# Nanobody variants against a DUF4913 protein

The starting design was a nanobody that sat across helices and loops of its target, a DUF4913 domain-containing protein from Actinomycetes.

Target sequence: MTNQLAHFEPFPEPPALILEYIAARSAEDSVVDGPAPWDLGALSPELIQPMPAWLDSVCRWLNRTYAWQPQDVIPPCWTKHEGLGYEIAALAFARTDAFADAGSVVIWHEQYDRFVARMNRVLGKAGDECRVGRHEDRPARFQLAAWPAQAPGGDEEPLLTERVEETAG

Starting nanobody: EVQLVESGGGLVQAGGSLRLSCAASGFRFSVLYMGWYRQAPGKQRVVVASISSRGNTYYPDSVKGRFTISRDNAKNTVYLQMNSLKPEDTAVYYCAKIWLYGGKSGRHWGQGTQVTVSS

Predicted complex (target, then binder):
């Protein structure tokens, strides 16, 4: 047994196209900046194309490295939970920079811990099925409530009248 | 923080070759993503090569096949081998570290090294 720490795997590098994009986006004189690569909804189809495979490798790396409890496991259906996708992307890019700066590594681990907590709130009990490859898509509790009307004063009675009309149609 | 010194530029005829060097000091070169950029007079600074901490390289189409970026972590140095040079490659060349999450601010540019390609 040579070194009990020698088994650690390196963090997955971003795909070539994404690194090229970041390098080009970093030019000071450009008047046109593309979106940040972690802003998944803003990316062109060309830029988003390699992202799922890379971020999936990041999720698998995170699970192998940190997930000791069932609720720590990022489900394979993470792309179907939009909030998870955005958080995973940000975490992956931030991790790469964190190891280039002596002060940032501990902070990154704190952010990872907070991500796990938020992931469990998003998934709830549906997470058990998602983690075994059976995706469950459940609306958030608050998505079941009607948004109030935007009247001055904020009154509930206009909403009840509108719901009766919708039901009658 | 990181100090970067470019060298190796000069005057060369079209079709010729040059090898640029970028000496880095100040800290953990081996974990940095690095790039070569160039800026022609009146033009914006653009990337011409980048290299990851593990040695994976990337090039825009305008220089692919002609330019090669490499790194020597023991010497804290990044190189740009430029072959088949064209007059449109004339520019001041810069090296820089690349932050994946940090945005545009905080980037450190050196003095650059002039490359002039005559026809």

The nanobody's CDR2 loop gathered around target Glu13, its framework lay against target Ala23, and CDR1 reached target Ala100. CDR3 set Leu100 and Tyr101 against a largely hydrophobic surface, while its backbone hydrogen-bonded to target Asp97. All structures were computed, and every statement about binding is a prediction from the modeled interface, not a measurement. Each round mutated the incumbent, the best nanobody so far.

Round 1. In CDR2, changing arginine 54 to threonine and asparagine 56 to threonine strengthened predicted binding. The salt bridge from position 54 to target Glu13 went, but both threonines hydrogen-bonded to that glutamate. Thr56 also took over from Tyr58 in touching target Ala16, and binder Tyr33 gained a hydrogen bond to the backbone of target Leu19. Short hydroxyl side chains apparently suited this site, and both were kept.

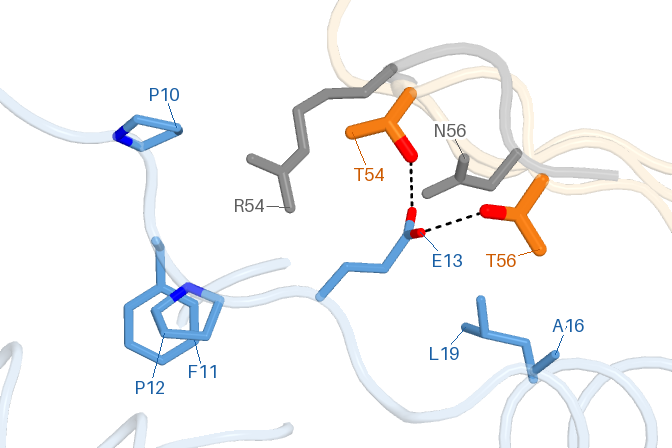
Arginine 54 and asparagine 56 to threonine near target Glu13 and Ala16, with old side chains gray, new ones orange and target residues blue. Each close-up shows one of several predicted models, with close polar atoms joined by dashes; the discussion ignores those that don't recur across predictions.

Round 2. With serine 52 to arginine and tyrosine 58 to asparagine in CDR2, plus glycine 106 to leucine in CDR3, the nanobody was far less likely to bind, by the model. Ser52 had hydrogen-bonded to target Glu13, and Tyr58 had rested on target Glu20. The variant could not be placed reliably, leaving the cause open, and the incumbent stayed.

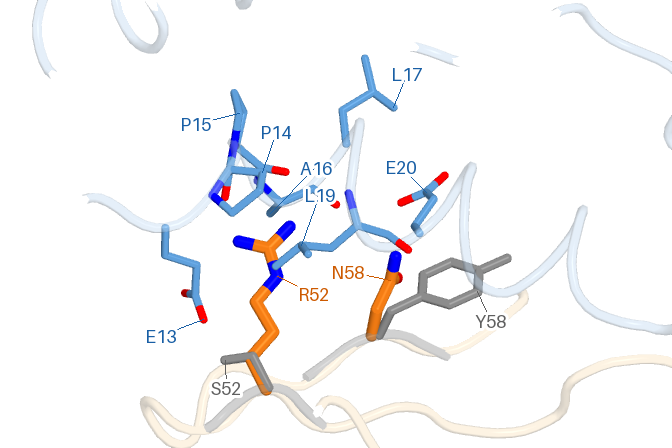
Serine 52 to arginine and tyrosine 58 to asparagine, overlaid on the incumbent's pose near target Glu13 and Glu20.

Round 3. Mutating serine 52 to threonine and CDR3 tyrosine 101 to glycine was expected to reduce affinity. Thr52 preserved the hydrogen bond to target Glu13. Gly101 still held target Asp97 through its backbone, but had no ring to cover target Trp38, Ala90, Phe93 and Ala94, probably the greater cost. Neither mutation was kept.

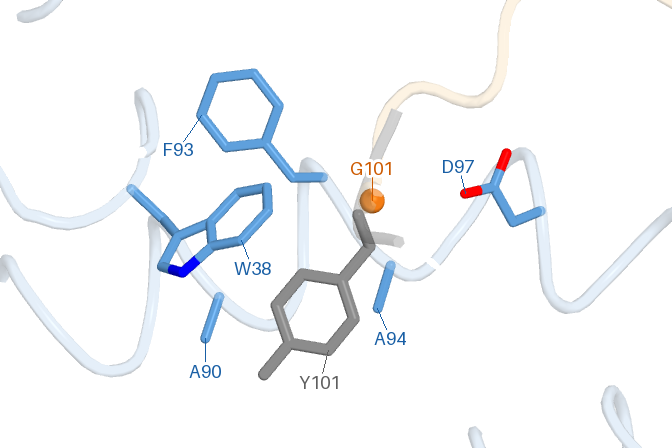
Tyrosine 101 to glycine beside target Trp38, Phe93 and Asp97.

Round 4. Three CDR3 mutations, isoleucine 98 to valine, tyrosine 101 to arginine and lysine 104 to aspartate, made predicted binding far weaker. No dependable pose emerged, and the set was dropped. Plausibly, arginine brought charge to a hydrophobic patch, while aspartate opposed target Asp33, the lysine's former salt-bridge partner.

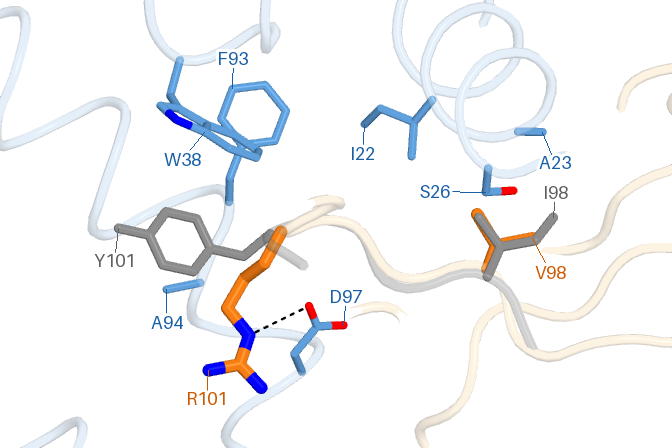
Tyrosine 101 to arginine and isoleucine 98 to valine, with target Ala23, Trp38 and Phe93.

Round 5. CDR1 arginine 28 to isoleucine, with CDR3 lysine 104 to proline and arginine 107 to asparagine, was predicted to stabilize the complex. Both arginines had only grazed the target. Now Ile28 formed a backbone-to-backbone hydrogen bond with target Ala100, and Asn107 bonded to the backbone of target Ser26. These gains seemingly outweighed the lost salt bridge to target Asp33, and all three mutations carried forward.

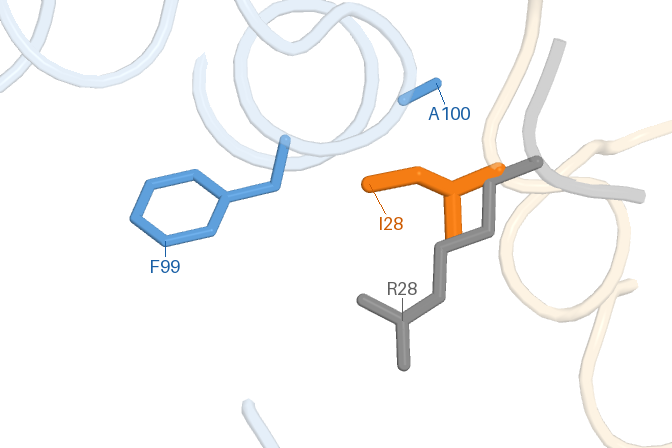
Arginine 28 to isoleucine beside target Phe99 and Ala100.

Round 6. A variant carrying leucine 100 to phenylalanine, tyrosine 101 to glycine and glycine 103 to isoleucine was predicted to bind much more weakly. Phe100 retained the leucine's contacts and Ile103 reached target Glu28, but the tyrosine's packing vanished, as did the bond from Ile28 to target Ala100. Bulk elsewhere in CDR3 apparently could not replace the ring. The incumbent stood.

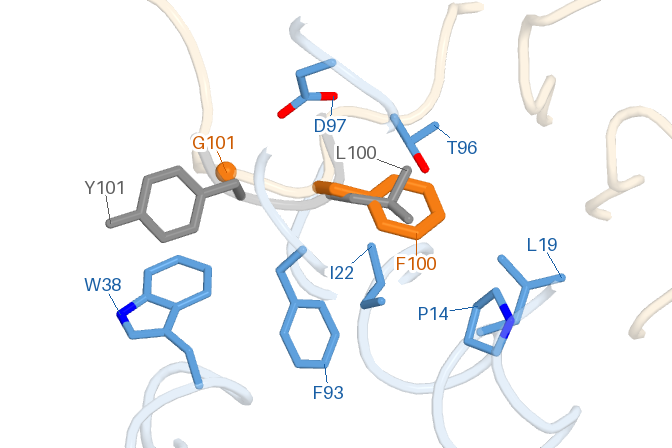
Leucine 100 to phenylalanine and tyrosine 101 to glycine among target Ile22, Trp38 and Phe93.

Round 7. Isoleucine 28 to serine, tyrosine 58 to lysine and glycine 103 to lysine together made binding far less likely, by the model. Although Tyr58 had lain on target Glu20 and Gly103 had brushed target Asp97, adding positive charge near these acids yielded no trustworthy pose to interpret. All three were discarded.

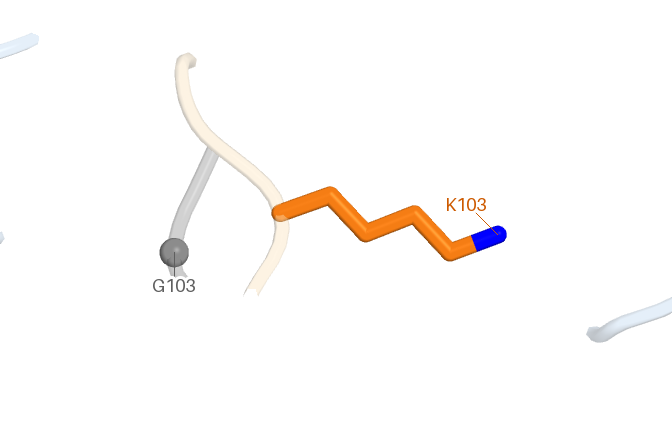
Glycine 103 to lysine, overlaid on the incumbent's pose, with no target residue near enough to draw.

Round 8. Pairing serine 52 to arginine with tyrosine 58 to phenylalanine was predicted to destabilize the complex. Arg52 replaced a hydrogen bond to target Glu13 with a salt bridge, and Phe58 still lay on target Glu20. These contacts did not explain the loss, though arginine may have fitted poorly in a space suited to serine. The incumbent remained.

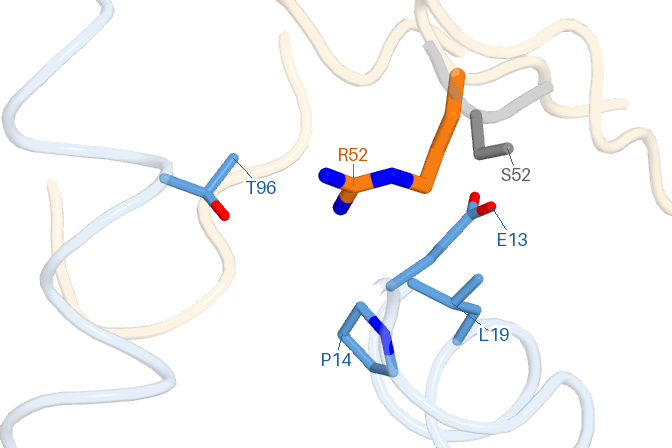
Serine 52 to arginine near target Glu13 and Leu19.

Round 9. After tyrosine 58 to serine and isoleucine 98 to leucine, predicted binding was weaker. Ser58 still met target Glu20, while Leu98 kept target Ala23 but lost Ile22. Hydrogen bonds to the target backbone at Leu19 and Ala100 also disappeared, suggesting a shift in how the nanobody sat. Neither mutation was retained.

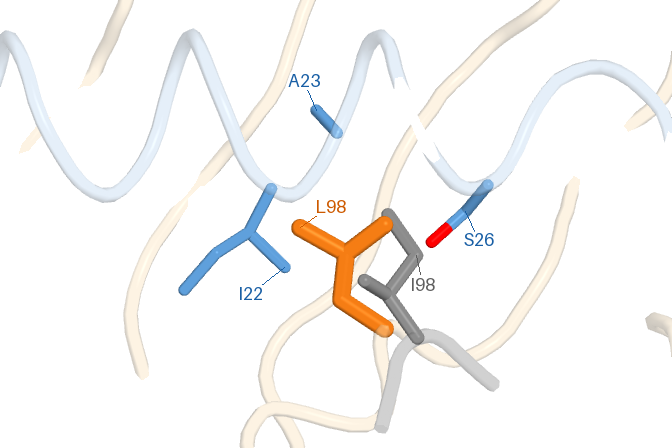
Isoleucine 98 to leucine beside target Ile22 and Ala23.

Round 10. In CDR3, lysine 97 to tyrosine and tryptophan 99 to serine were together expected to enhance affinity. The lysine had formed a salt bridge with target Asp97, and the tryptophan had leaned against it. Both replacements hydrogen-bonded to that aspartate, whose carboxylate may have preferred hydroxyl partners to a bulky indole. Binder Pro104 also settled against target Ser26. This variant became the incumbent.

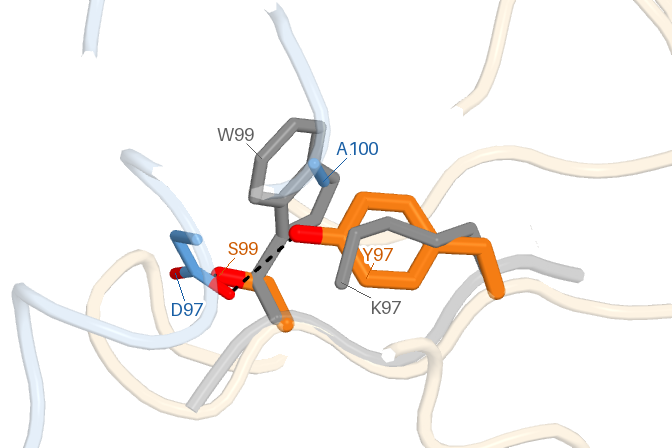
Lysine 97 to tyrosine and tryptophan 99 to serine near target Asp97 and Ala100.

Round 11. With leucine 100 to histidine and tyrosine 101 to glycine, the nanobody was predicted to bind more weakly. His100 maintained contact with target Ile22 and Thr96, but the patch around target Trp38 again lost its covering ring, and binder Tyr97 lost its bond to target Asp97. The pair was set aside.

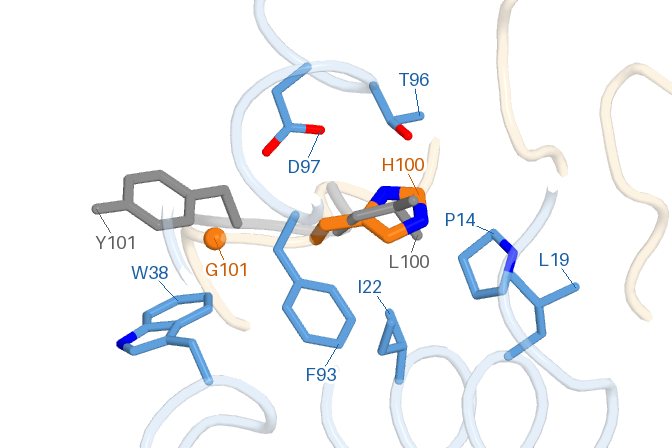
Leucine 100 to histidine and tyrosine 101 to glycine among target Ile22, Trp38 and Asp97.

Round 12. Combining serine 53 to asparagine, tyrosine 58 to serine and proline 104 to serine was expected to reduce affinity sharply. Position 53 remained peripheral, while Ser58 scarcely reached target Glu20. Pro104 had nestled against target Arg25, Ser26 and Val32, where serine made no lasting contact. Removing both rings likely cost too much packing, and the incumbent held.

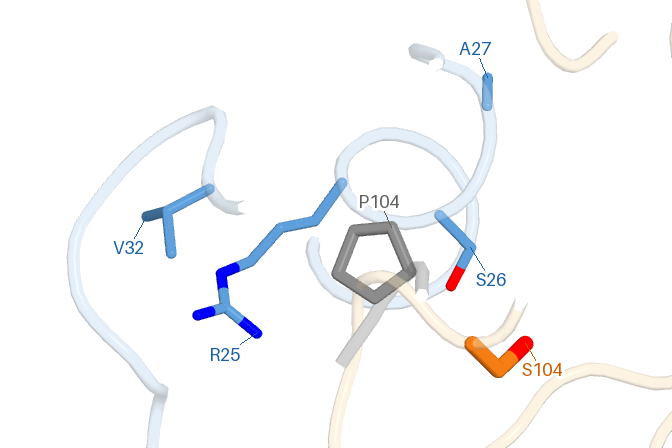
Proline 104 to serine near target Arg25, Ser26 and Val32.

Round 13. Leucine 32 to alanine in CDR1 and threonine 54 to glutamine in CDR2 gave a nanobody predicted to bind more tightly. Gln54 stayed against target Glu13 but hydrogen-bonded instead to the backbone of target Phe11, presumably thanks to its longer reach. Ala32 let go of target Ala100, which binder Tyr97 now touched, and binder Val31 gained contact with target Phe99. Both mutations were kept.

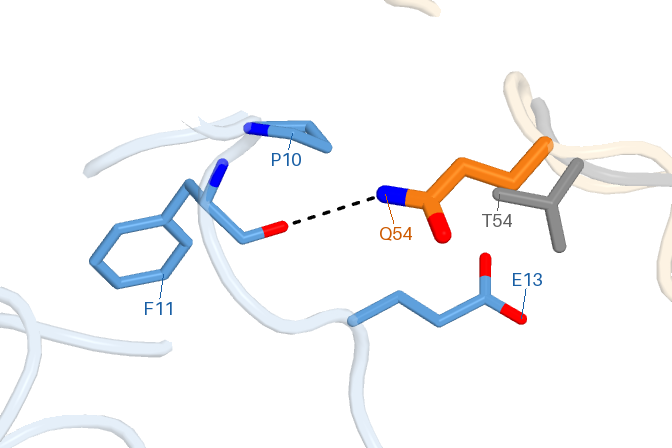
Threonine 54 to glutamine beside target Phe11 and Glu13.

Round 14. Isoleucine 28 to valine and glutamine 54 to histidine left predicted binding about the same. Val28 preserved the backbone bond to target Ala100 but no longer reached target Ala102. His54 hydrogen-bonded to target Glu13 in place of Phe11, perhaps an even trade. The incumbent was retained.

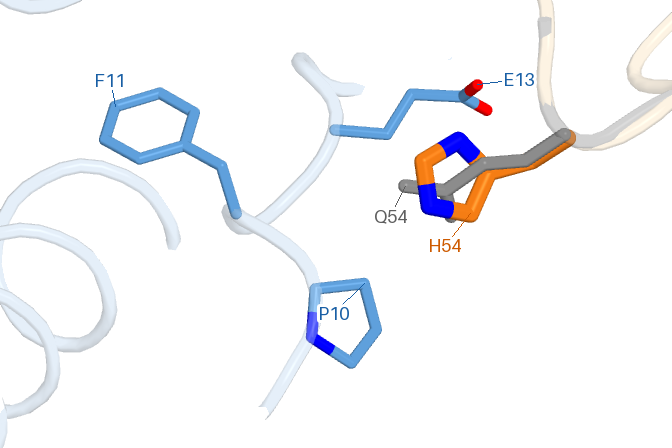
Glutamine 54 to histidine beside target Phe11 and Glu13.

Round 15. Valine 31 to asparagine and tyrosine 33 to tryptophan in CDR1, along with glutamine 54 to tryptophan, were predicted to destabilize the complex. Each new side chain added contacts, yet Trp33 lacked the tyrosine's bond to target Leu19. Binder Thr56 also came away from target Ala16 and Leu19, and binder Tyr97 lost its bond to target Asp97. The larger rings may have displaced their neighbors. None was kept.

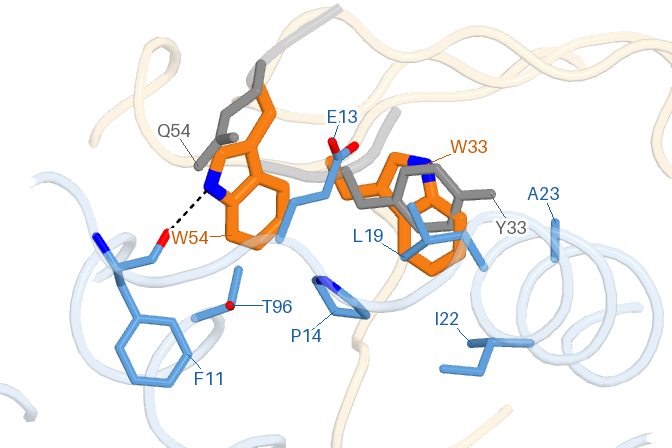
Glutamine 54 and tyrosine 33 to tryptophan, with target Phe11, Glu13 and Leu19.

Round 16. In CDR1, phenylalanine 27 to methionine and tyrosine 33 to alanine weakened predicted binding. Position 27 only skimmed target Ala100 either way. Ala33, however, gave up both the hydrogen bond to target Leu19 and the packing against target Leu19 and Ala23, making it the likelier cause. The incumbent stayed.

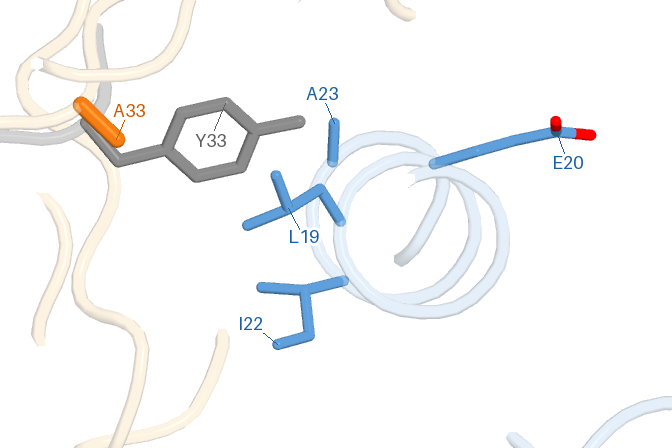
Tyrosine 33 to alanine near target Leu19 and Ala23.

The best design overall came from round 13 and was predicted to bind far more tightly than the start. It carried forward Ile28, Ala32, Gln54, Thr56, Tyr97, Ser99, Pro104 and Asn107, and its interface was modeled with confidence.

Final nanobody: EVQLVESGGGLVQAGGSLRLSCAASGFIFSVAYMGWYRQAPGKQRVVVASISSQGTTYYPDSVKGRFTISRDNAKNTVYLQMNSLKPEDTAVYYCAYISLYGGPSGNHWGQGTQVTVSS

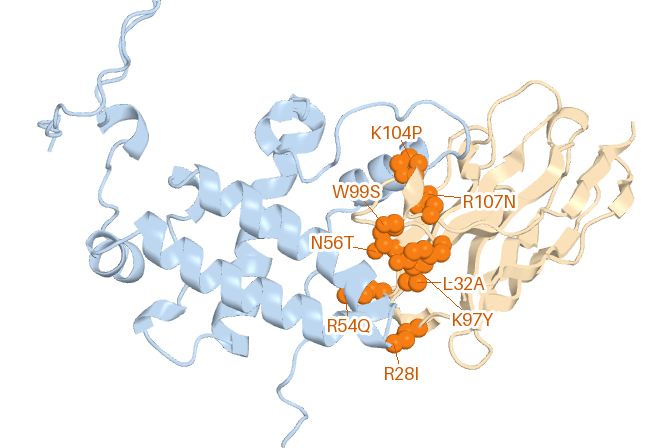
The final complex, with the target pale blue, the nanobody pale orange and side chains that differ from the start as orange spheres.

Because mutations always came in groups, each position's preference is an inference. Around the target's two central acids, the predictions favored neutral hydrogen-bonding side chains: binder Ser52 and Thr56 at target Glu13, with glutamine or histidine at 54, and binder Tyr97 and Ser99 at target Asp97. For packing, they favored binder Tyr101 over target Trp38 and Phe93, aliphatic Ile98 and Leu100 nearby, and Tyr33 and Tyr58 along the target helix containing Leu19 and Glu20. At the edges, they favored a branched hydrophobic residue at binder position 28 and proline at 104.

The predictions argued against stripping the rings from binder positions 33, 58, 101 or 104, placing arginine at 52, or putting tryptophans at both 33 and 54. Although the site is acidic, every variant that introduced lysine or arginine was predicted to bind more weakly, while several favored variants gave up a salt bridge. The model preferred well-placed hydrogen bonds and close packing.